The target is ParE, the toxin of a type II toxin-antitoxin system (parDE) from Eubacteriales. The site is a helical surface where leucines and alanines lie among acidic side chains, and the binder is a nanobody.

Target sequence: MYKVEVSPAANGILEEYALRCLSDNGEECALRLLDSYDQKISFLESEPLIGCARLRYVPSKYRVLNFWPHLWFVFQIKESENCVKIDYIIDDRQNYGAFLR

Starting nanobody: QVQLVETGGGLVQPGGSLRLSCTASGFAFSLYYMYWVRQAPGKGLEWLSEISGGGGTTSYADSVKGRFTISRDNAKNTLYLQMNSLQPDDTAVYFCAKNLGRVSGAISGLDYWGQGTQVTVSS

Modelled complex:
Amino acid sequence: MYKVEVSPAANGILEEYALRCLSDNGEECALRLLDSYDQKISFLESEPLIGCARLRYVPSKYRVLNFWPHLWFVFQIKESENCVKIDYIIDDRQNYGAFLR
Amino acid sequence: QVQLVETGGGLVQPGGSLRLSCTASGFAFSLYYMYWVRQAPGKGLEWLSEISGGGGTTSYADSVKGRFTISRDNAKNTLYLQMNSLQPDDTAVYFCAKNLGRVSGAISGLDYWGQGTQVTVSS
């Protein structure tokens, strides 16, 4: 099992989208978003190498995994530490390439 | 204004029980994972337990598994920790904390808003 570490930046983006979902579509929407997030964290704990879709403008050192419509984990696997490091969460509708350098 | 207020600590004999409460305000309590952590004298913070926003998922540190039970009442914005079979090395200040998503094995990023409640286990 891998340990999954989530950066403060990624946590902040998760909160932004969960609260937006709550405001726009109600508590049930926000809870579904958070459940999808949790399921994919569990997936990364067990099988991080399988979740390796690529997106345009994401540097090749990163792997990506979709957890909600338009929202993707951007992560690295540190095998020596048995750790998955989620550095960022991106929305594929935004100019995310500008800040992933 | 976000607030977490811990209550229910006290002095108890070895083998005894206590129930801690954490009253929350200023945020959408039902969305957040809630946590209990403790800090023994001269030690760092120790993660103890977590509960999902809906209360359907819980987990525990091995040191407290089977003795402590986390629960929540979202109608009252209150988090609980039932502590049974208390031992002297359970003596600590107990804090509640929150995070929106599940924290995989780490306490980094947890928000600590309460002053904590002292639990002392001594004969």
């Amino acid at each position: 099992m891998y340990k999954v570490e989530v950066s403060p930046a990624a946590n902040g983006i998760l909160e932004e989208y969960a609260l937006r979902c709550l405001s726009d579509n109600g508590e049930e929407c926000a809870l579904r978003l958070l459940d999808s997030y949790d399921q994919k964290i569990s997936f990364l704990e067990s099988e991080p190498l399988i979740g390796c879709a690529r997106l345009r403008y994401v540097p090749s050192k990163y792997r990506v995994l979709n957890f909600w419509p338009h929202l993707w984990f951007v992560f690295q696997i540190k095998e020596s530490e048995n750790c998955v490091k989620i550095d960022y969460i991106i929305d594929d509708r935004q100019n995310y390439g500008a800040f992933l350098r | 204004q976000v607030q977490l207020v811990e209550t229910g600590g006290g002095l108890v004999q070895p083998g005894g029980s206590l129930r801690l409460s954490c009253t929350a305000s200023g945020f959408a309590f039902s969305l957040y994972y809630m946590y209990w952590v403790r800090q023994a004298p001269g030690k760092g913070l120790e993660w103890l337990s977590e509960i999902s926003g809906g209360g359907g998922t819980t987990s525990y540190a091995d040191s407290v598994k089977g003795r402590f039970t986390i629960s929540r009442d979202n109608a009252k914005n209150t988090l609980y920790l039932q502590m049974n079979s208390l031992q002297p090395d359970d003596t600590a200040v107990y804090f509640c904390a929150k995070n929106l998503g599940r924290v995989s094995g780490a306490i980094s990023g947890l928000d600590y808003w309460g002053q904590g409640t002292q639990v002392t286990v001594s004969s």

Residues are numbered sequentially along each chain, not by an antibody scheme. All structures and effects on binding here are computed from a model's assessment of the predicted interface, rather than measured. Each variant is made from the current lead and compared with it, beginning with the starting nanobody.

## Variant 1: Y32R

Problem: Y32, in the binder's CDR1, hydrogen-bonds to target E15. What happens with arginine there?

Solution: Computed binding goes down, and the substitution is dropped. The model cannot place the variant reliably, which suggests that an opposite charge does not fully replace tyrosine's fit against E15.

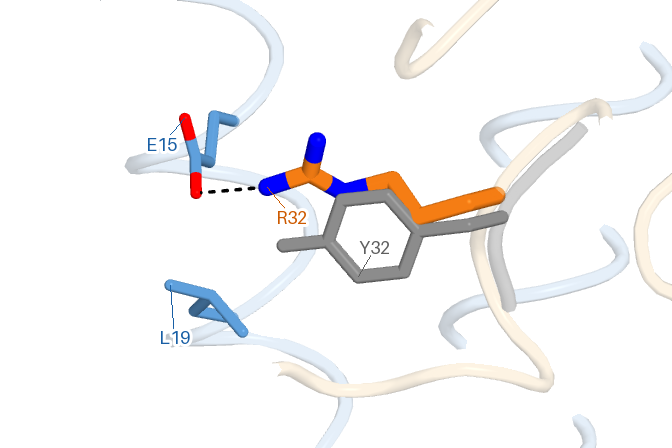
Y32R, with the old side chain in gray, the new one in orange, and target E15 and L19 in blue. Only one of the repeated predictions is pictured each time, with dashes for its possible hydrogen bonds; the text goes by what most predictions agree on, which may be fewer bonds.

## Variant 2: G101I

Problem: G101 in CDR3 only grazes target L14, Y37 and D38. How does isoleucine compare?

Solution: Predicted binding is about the same, so the lead keeps glycine. I101 merely brushes target N11 and L14. Binder R102 loses its backbone hydrogen bond to target D38, and binder S104 loses its packing on target V4 and its hydrogen bond to E45. The contacts do not explain why these losses leave the outcome unchanged.

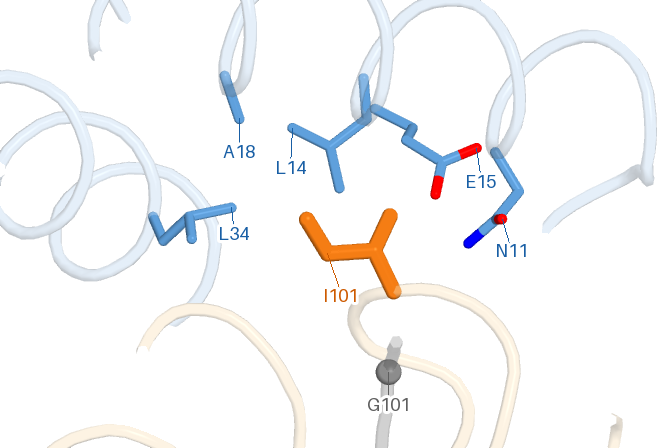
G101I near target N11, L14 and E15, with the old binder overlaid on the new pose.

## Variant 3: Y32F

Problem: Binder Y32 hydrogen-bonds to target E15. What follows when phenylalanine keeps the ring without the hydroxyl?

Solution: This is a far poorer predicted binder, and tyrosine stays. No dependable pose emerges, probably because the hydroxyl's bond to E15 helps anchor CDR1.

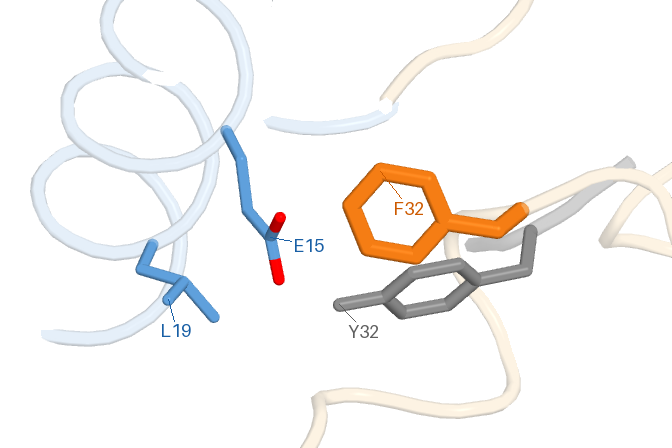
Y32F beside target E15 and L19.

## Variant 4: L31N

Problem: The binder's L31, in CDR1, rests against the target's L22, A30 and L31. How does asparagine fare?

Solution: It is expected to hurt greatly and is not kept. The binding geometry becomes uncertain, and a short polar amide is probably a poor match for this nonpolar patch.

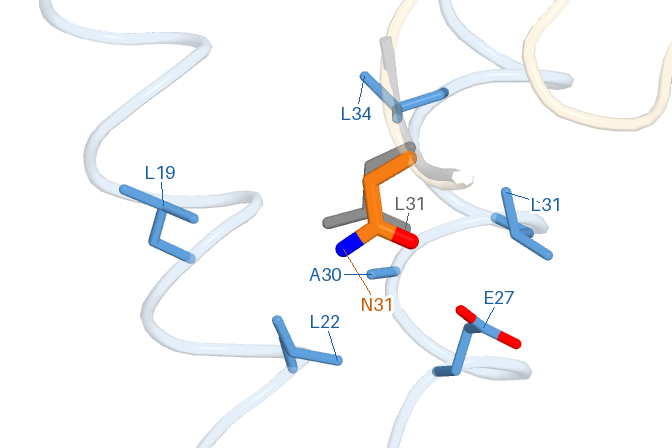
L31N overlaid on the earlier pose, near target L22, A30 and L31.

## Variant 5: S30E

Problem: S30 in CDR1 hydrogen-bonds to target E27. What does glutamate do in its place?

Solution: Computed binding falls sharply, so serine stays. The model finds no settled arrangement. A likely cause is that a hydrogen-bond donor has become a negative charge facing another.

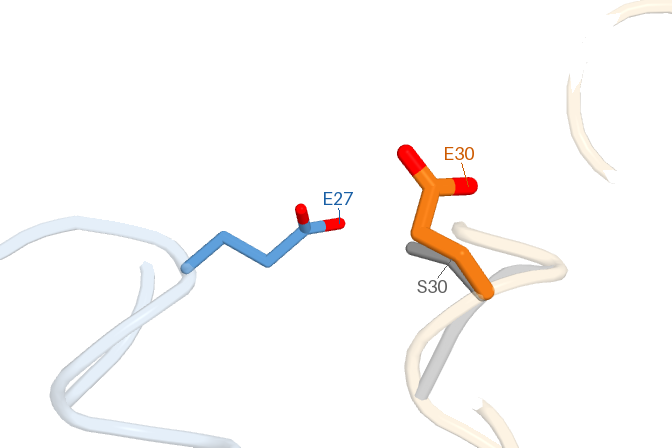
S30E overlaid on the earlier pose, beside target E27.

## Variant 6: L31W

Problem: Binder L31 contacts target L22, A30 and L31. What is the effect of tryptophan, a larger hydrophobic residue?

Solution: The substitution is expected to reduce affinity greatly and is discarded. With no trustworthy pose to inspect, the best guess is that the rigid indole is too bulky here.

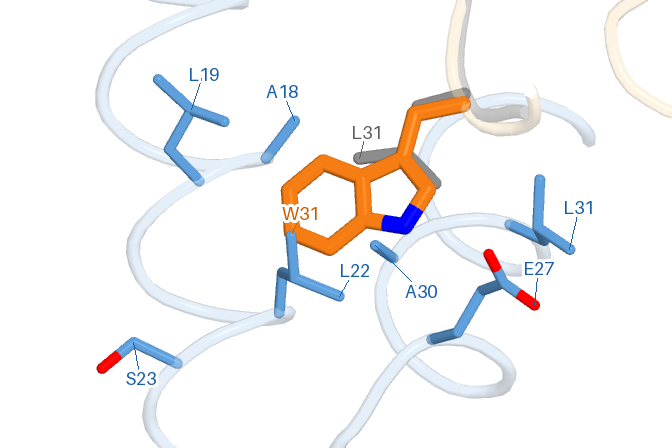
L31W on the earlier pose, among target A18, L22, A30 and L31.

## Variant 7: S30D

Problem: Aspartate is closer to serine in length than glutamate is. How does it serve at binder S30, the hydrogen-bond partner of target E27?

Solution: The variant is a much poorer predicted binder, and the lead stands. Its placement is unresolved. Both acids fare alike, pointing to repulsion from E27 at either length.

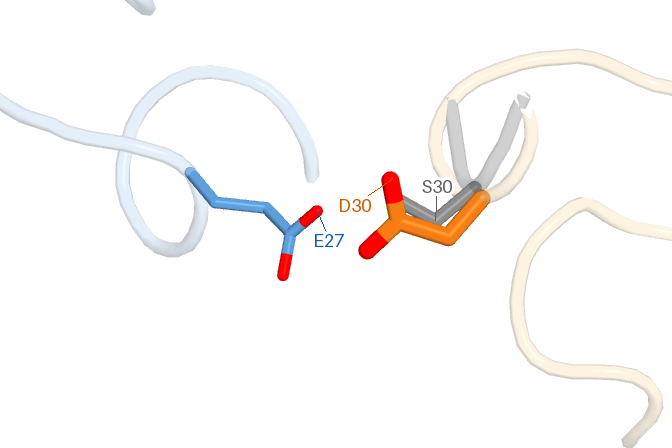
S30D on the earlier pose, next to target E27.

## Variant 8: S104R

Problem: S104 in CDR3 hydrogen-bonds to target E45 and the backbone of target V4, and packs against both residues. What does arginine change?

Solution: Computed binding goes up, and this variant becomes the current lead. R104 lies against target E45, forms a salt bridge with it and hydrogen-bonds to target S42. Binder R102 gives up its own bonds to those two residues and now packs against target D38. The long, positive side chain seems to suit this acidic edge, though the rearrangement of R102 may also contribute.

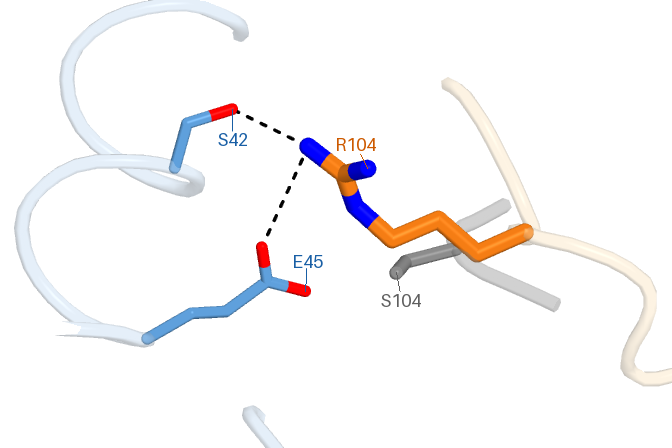
S104R with target S42 and E45, the old binder overlaid on the new pose.

## Variant 9: L31V

Problem: In the S104R lead, binder L31 still meets target L22, A30 and L31. How does the smaller valine do?

Solution: It is expected to hurt, so leucine remains. Of those partners, V31 keeps only L22, and it is apparently too short to span the patch.

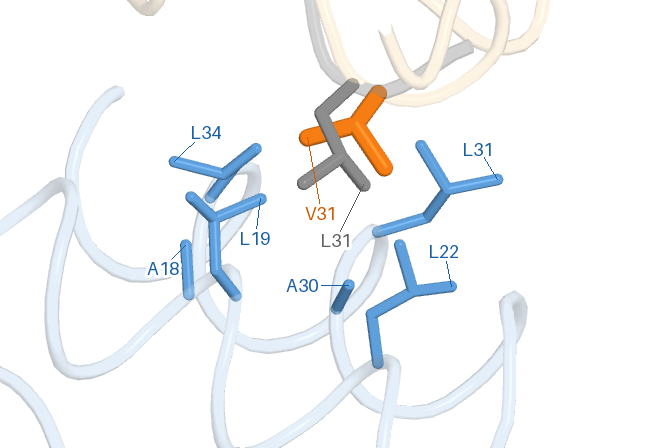
L31V facing target L22, A30, L31 and L34.

## Variant 10: S30R

Problem: Binder S30 hydrogen-bonds to the acidic target E27. What comes of a positively charged arginine here?

Solution: Predicted affinity drops, and the variant is set aside. Its pose is uncertain. Taken with the two acids, this suggests that serine's small size and hydroxyl matter more than charge complementarity.

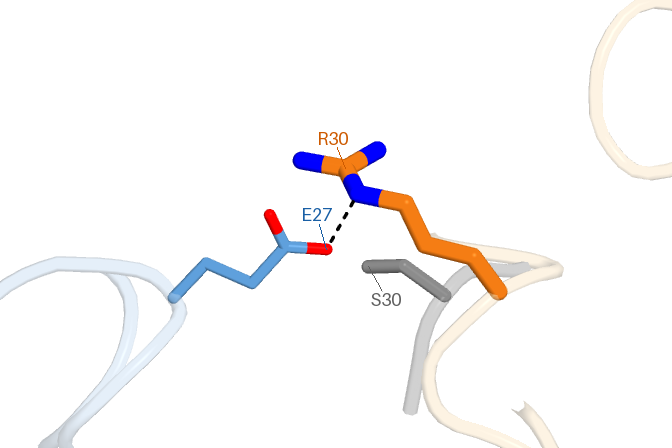
S30R beside target E27.

## Variant 11: L31H

Problem: What happens when histidine replaces binder L31 against target L22, A30 and L31?

Solution: Computed binding drops steeply, leaving the lead unchanged. The model cannot settle the nanobody on the target. A flat, polar ring probably matches neither leucine's shape nor its hydrophobicity.

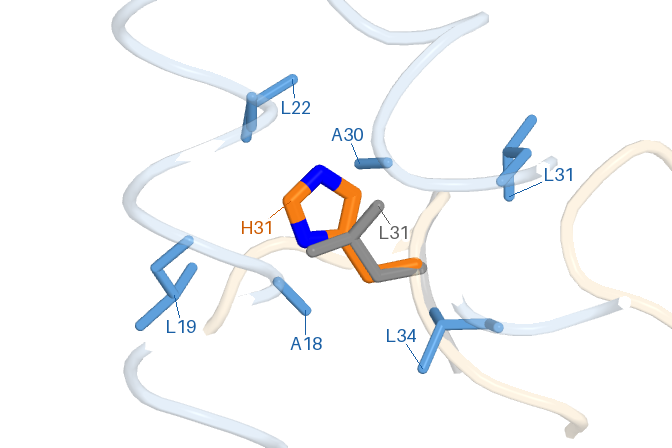
L31H overlaid on the earlier pose, with target L22, A30, L31 and L34.

## Variant 12: G53F

Problem: G53 in CDR2 has no consistent contact with the target. What does adding a phenylalanine side chain do?

Solution: The result is a far poorer predicted binder, which is not carried forward. There is no reliable pose to show why, but a rigid, uncharged ring may fit badly here.

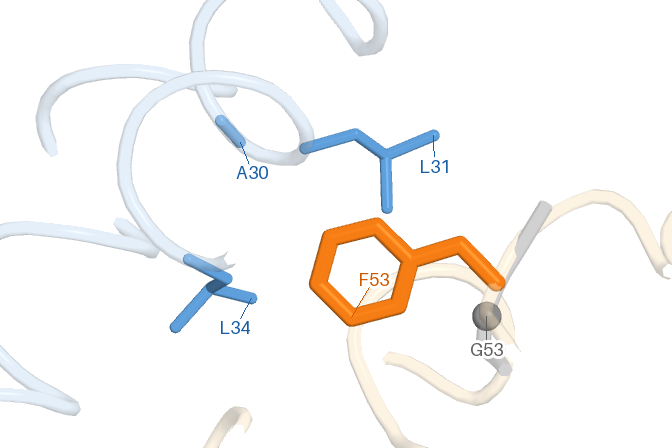
G53F on the earlier pose, near target A30, L31 and L34.

## Variant 13: Y32F

Problem: With S104R in place, binder Y32 still hydrogen-bonds to target E15. How does phenylalanine fare in this background?

Solution: Again it is expected to reduce affinity greatly, and tyrosine is retained. The pose is once more undetermined, so the CDR3 substitution apparently cannot make up for the missing hydroxyl.

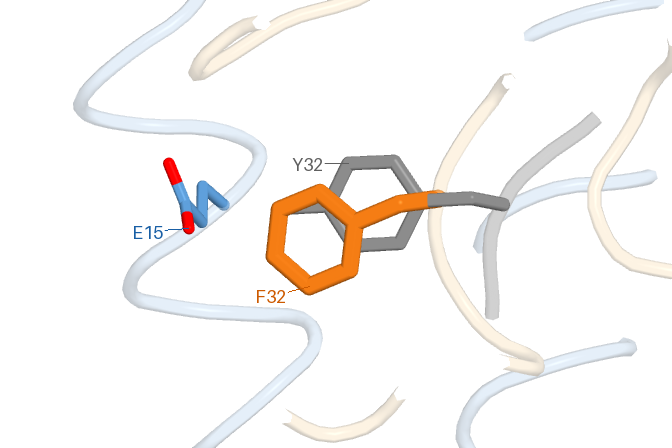
Y32F next to target E15.

## Variant 14: L31M

Problem: Methionine is nonpolar and close to leucine in size. How does it compare at binder L31, which touches target L22, A30 and L31?

Solution: Computed binding goes far down, and the lead keeps leucine. No convincing pose is found. Hydrophobicity alone seems insufficient, and the substitutions here together suggest a need for leucine's particular reach and branching.

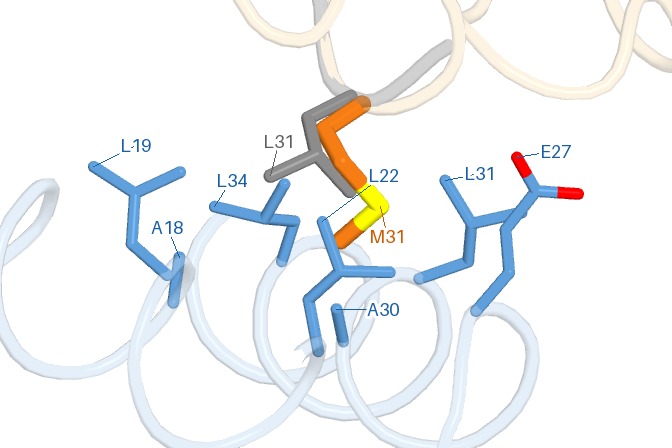
L31M overlaid on the earlier pose, among target L19, L22, A30 and L31.

## Variant 15: L100I

Problem: L100 in CDR3 sits against target L14, E15 and L34. What follows from a switch to its isomer, isoleucine?

Solution: This is a far better predicted binder, and S104R/L100I becomes the current lead. I100 keeps those partners and adds target A18. Binder Y32 now packs against target E15, and binder N99 hydrogen-bonds to target N11. Meanwhile, binder R102 stops packing on target D38, and binder R104 loses its bond to target S42. Moving the branch nearer the backbone may seat the loop more snugly on the helices.

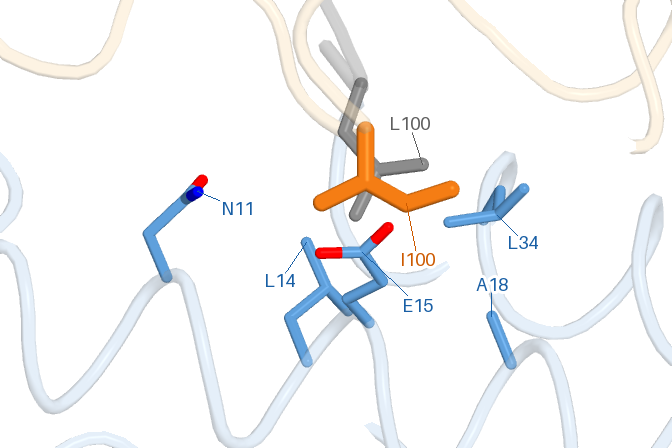
L100I with target N11, L14, E15, A18 and L34.

## Variant 16: G101V

Problem: Binder G101 now lightly brushes target N11, L14 and Y37. What is the effect of valine?

Solution: It is expected to hurt, so glycine stays. V101 does pack against target L14 and Y37, but binder L31 loses a contact it makes with target L34 in the current lead. As with isoleucine, a side chain here seems to disturb contacts elsewhere for no net gain.

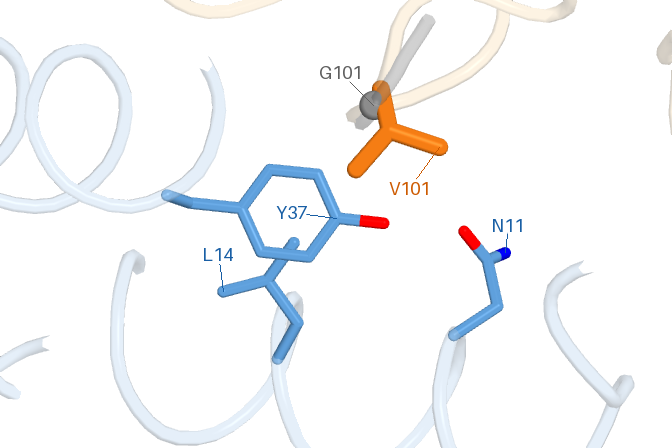
G101V near target N11, L14 and Y37.

## Variant 17: G53R

Problem: Binder G53 still has no steady partner on the target. How does arginine do there?

Solution: The substitution is expected to enhance affinity and joins the lead. R53 lies against target L34 and forms a salt bridge with target D38. Some packing is lost: binder Y33 on target D38, binder I100 on target A18, and binder R104 on target E45. Unlike phenylalanine, arginine offers a flexible stem and a positive tip, which probably suits a spot where nonpolar and acidic surfaces meet.

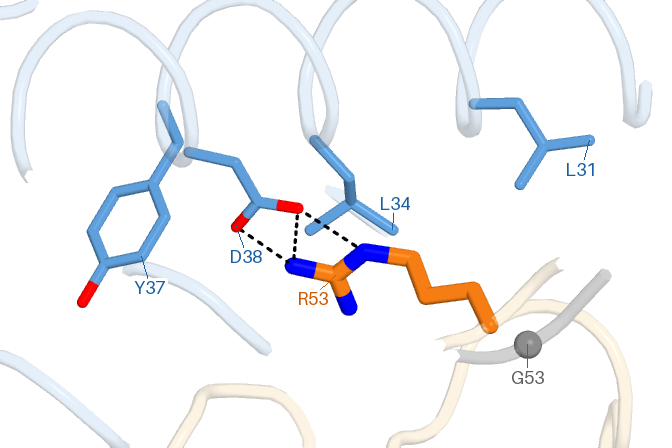
G53R with target L31, L34, Y37 and D38.

## What the predictions favor

The best design overall is G53R/L100I/S104R, a far better predicted binder than the start, with a confidently modelled interface.

Final sequence: QVQLVETGGGLVQPGGSLRLSCTASGFAFSLYYMYWVRQAPGKGLEWLSEISRGGGTTSYADSVKGRFTISRDNAKNTLYLQMNSLQPDDTAVYFCAKNIGRVRGAISGLDYWGQGTQVTVSS

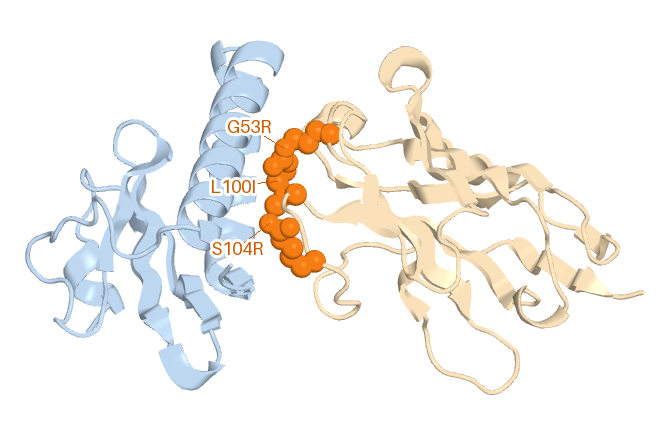
The whole final complex, with the target in pale blue, the binder in pale orange and the G53R/L100I/S104R side chains as orange spheres.

The predictions favor closely fitted, branched aliphatic side chains at the center of the site: leucine at binder position 31 against target L22, A30, L31 and L34, and isoleucine at position 100 against target L14, E15 and L34.

Around that center they favor hydrogen bonds, with binder S30, Y32, Y33 and N99 meeting target E27, E15, D38 and N11 respectively, although Y33 and N99 are never varied. Arginines at binder positions 53 and 104 supply salt bridges to target D38 and E45. Binder D111 remains near the like-charged target E15, with an untested effect.

A nearby target acid does not always call for arginine, which lowers computed binding at binder positions 30 and 32. The predictions also disfavor acids at 30, every tested replacement for leucine at 31, loss of the hydroxyl at 32 and phenylalanine at 53. At 101, neither valine nor isoleucine improves on glycine.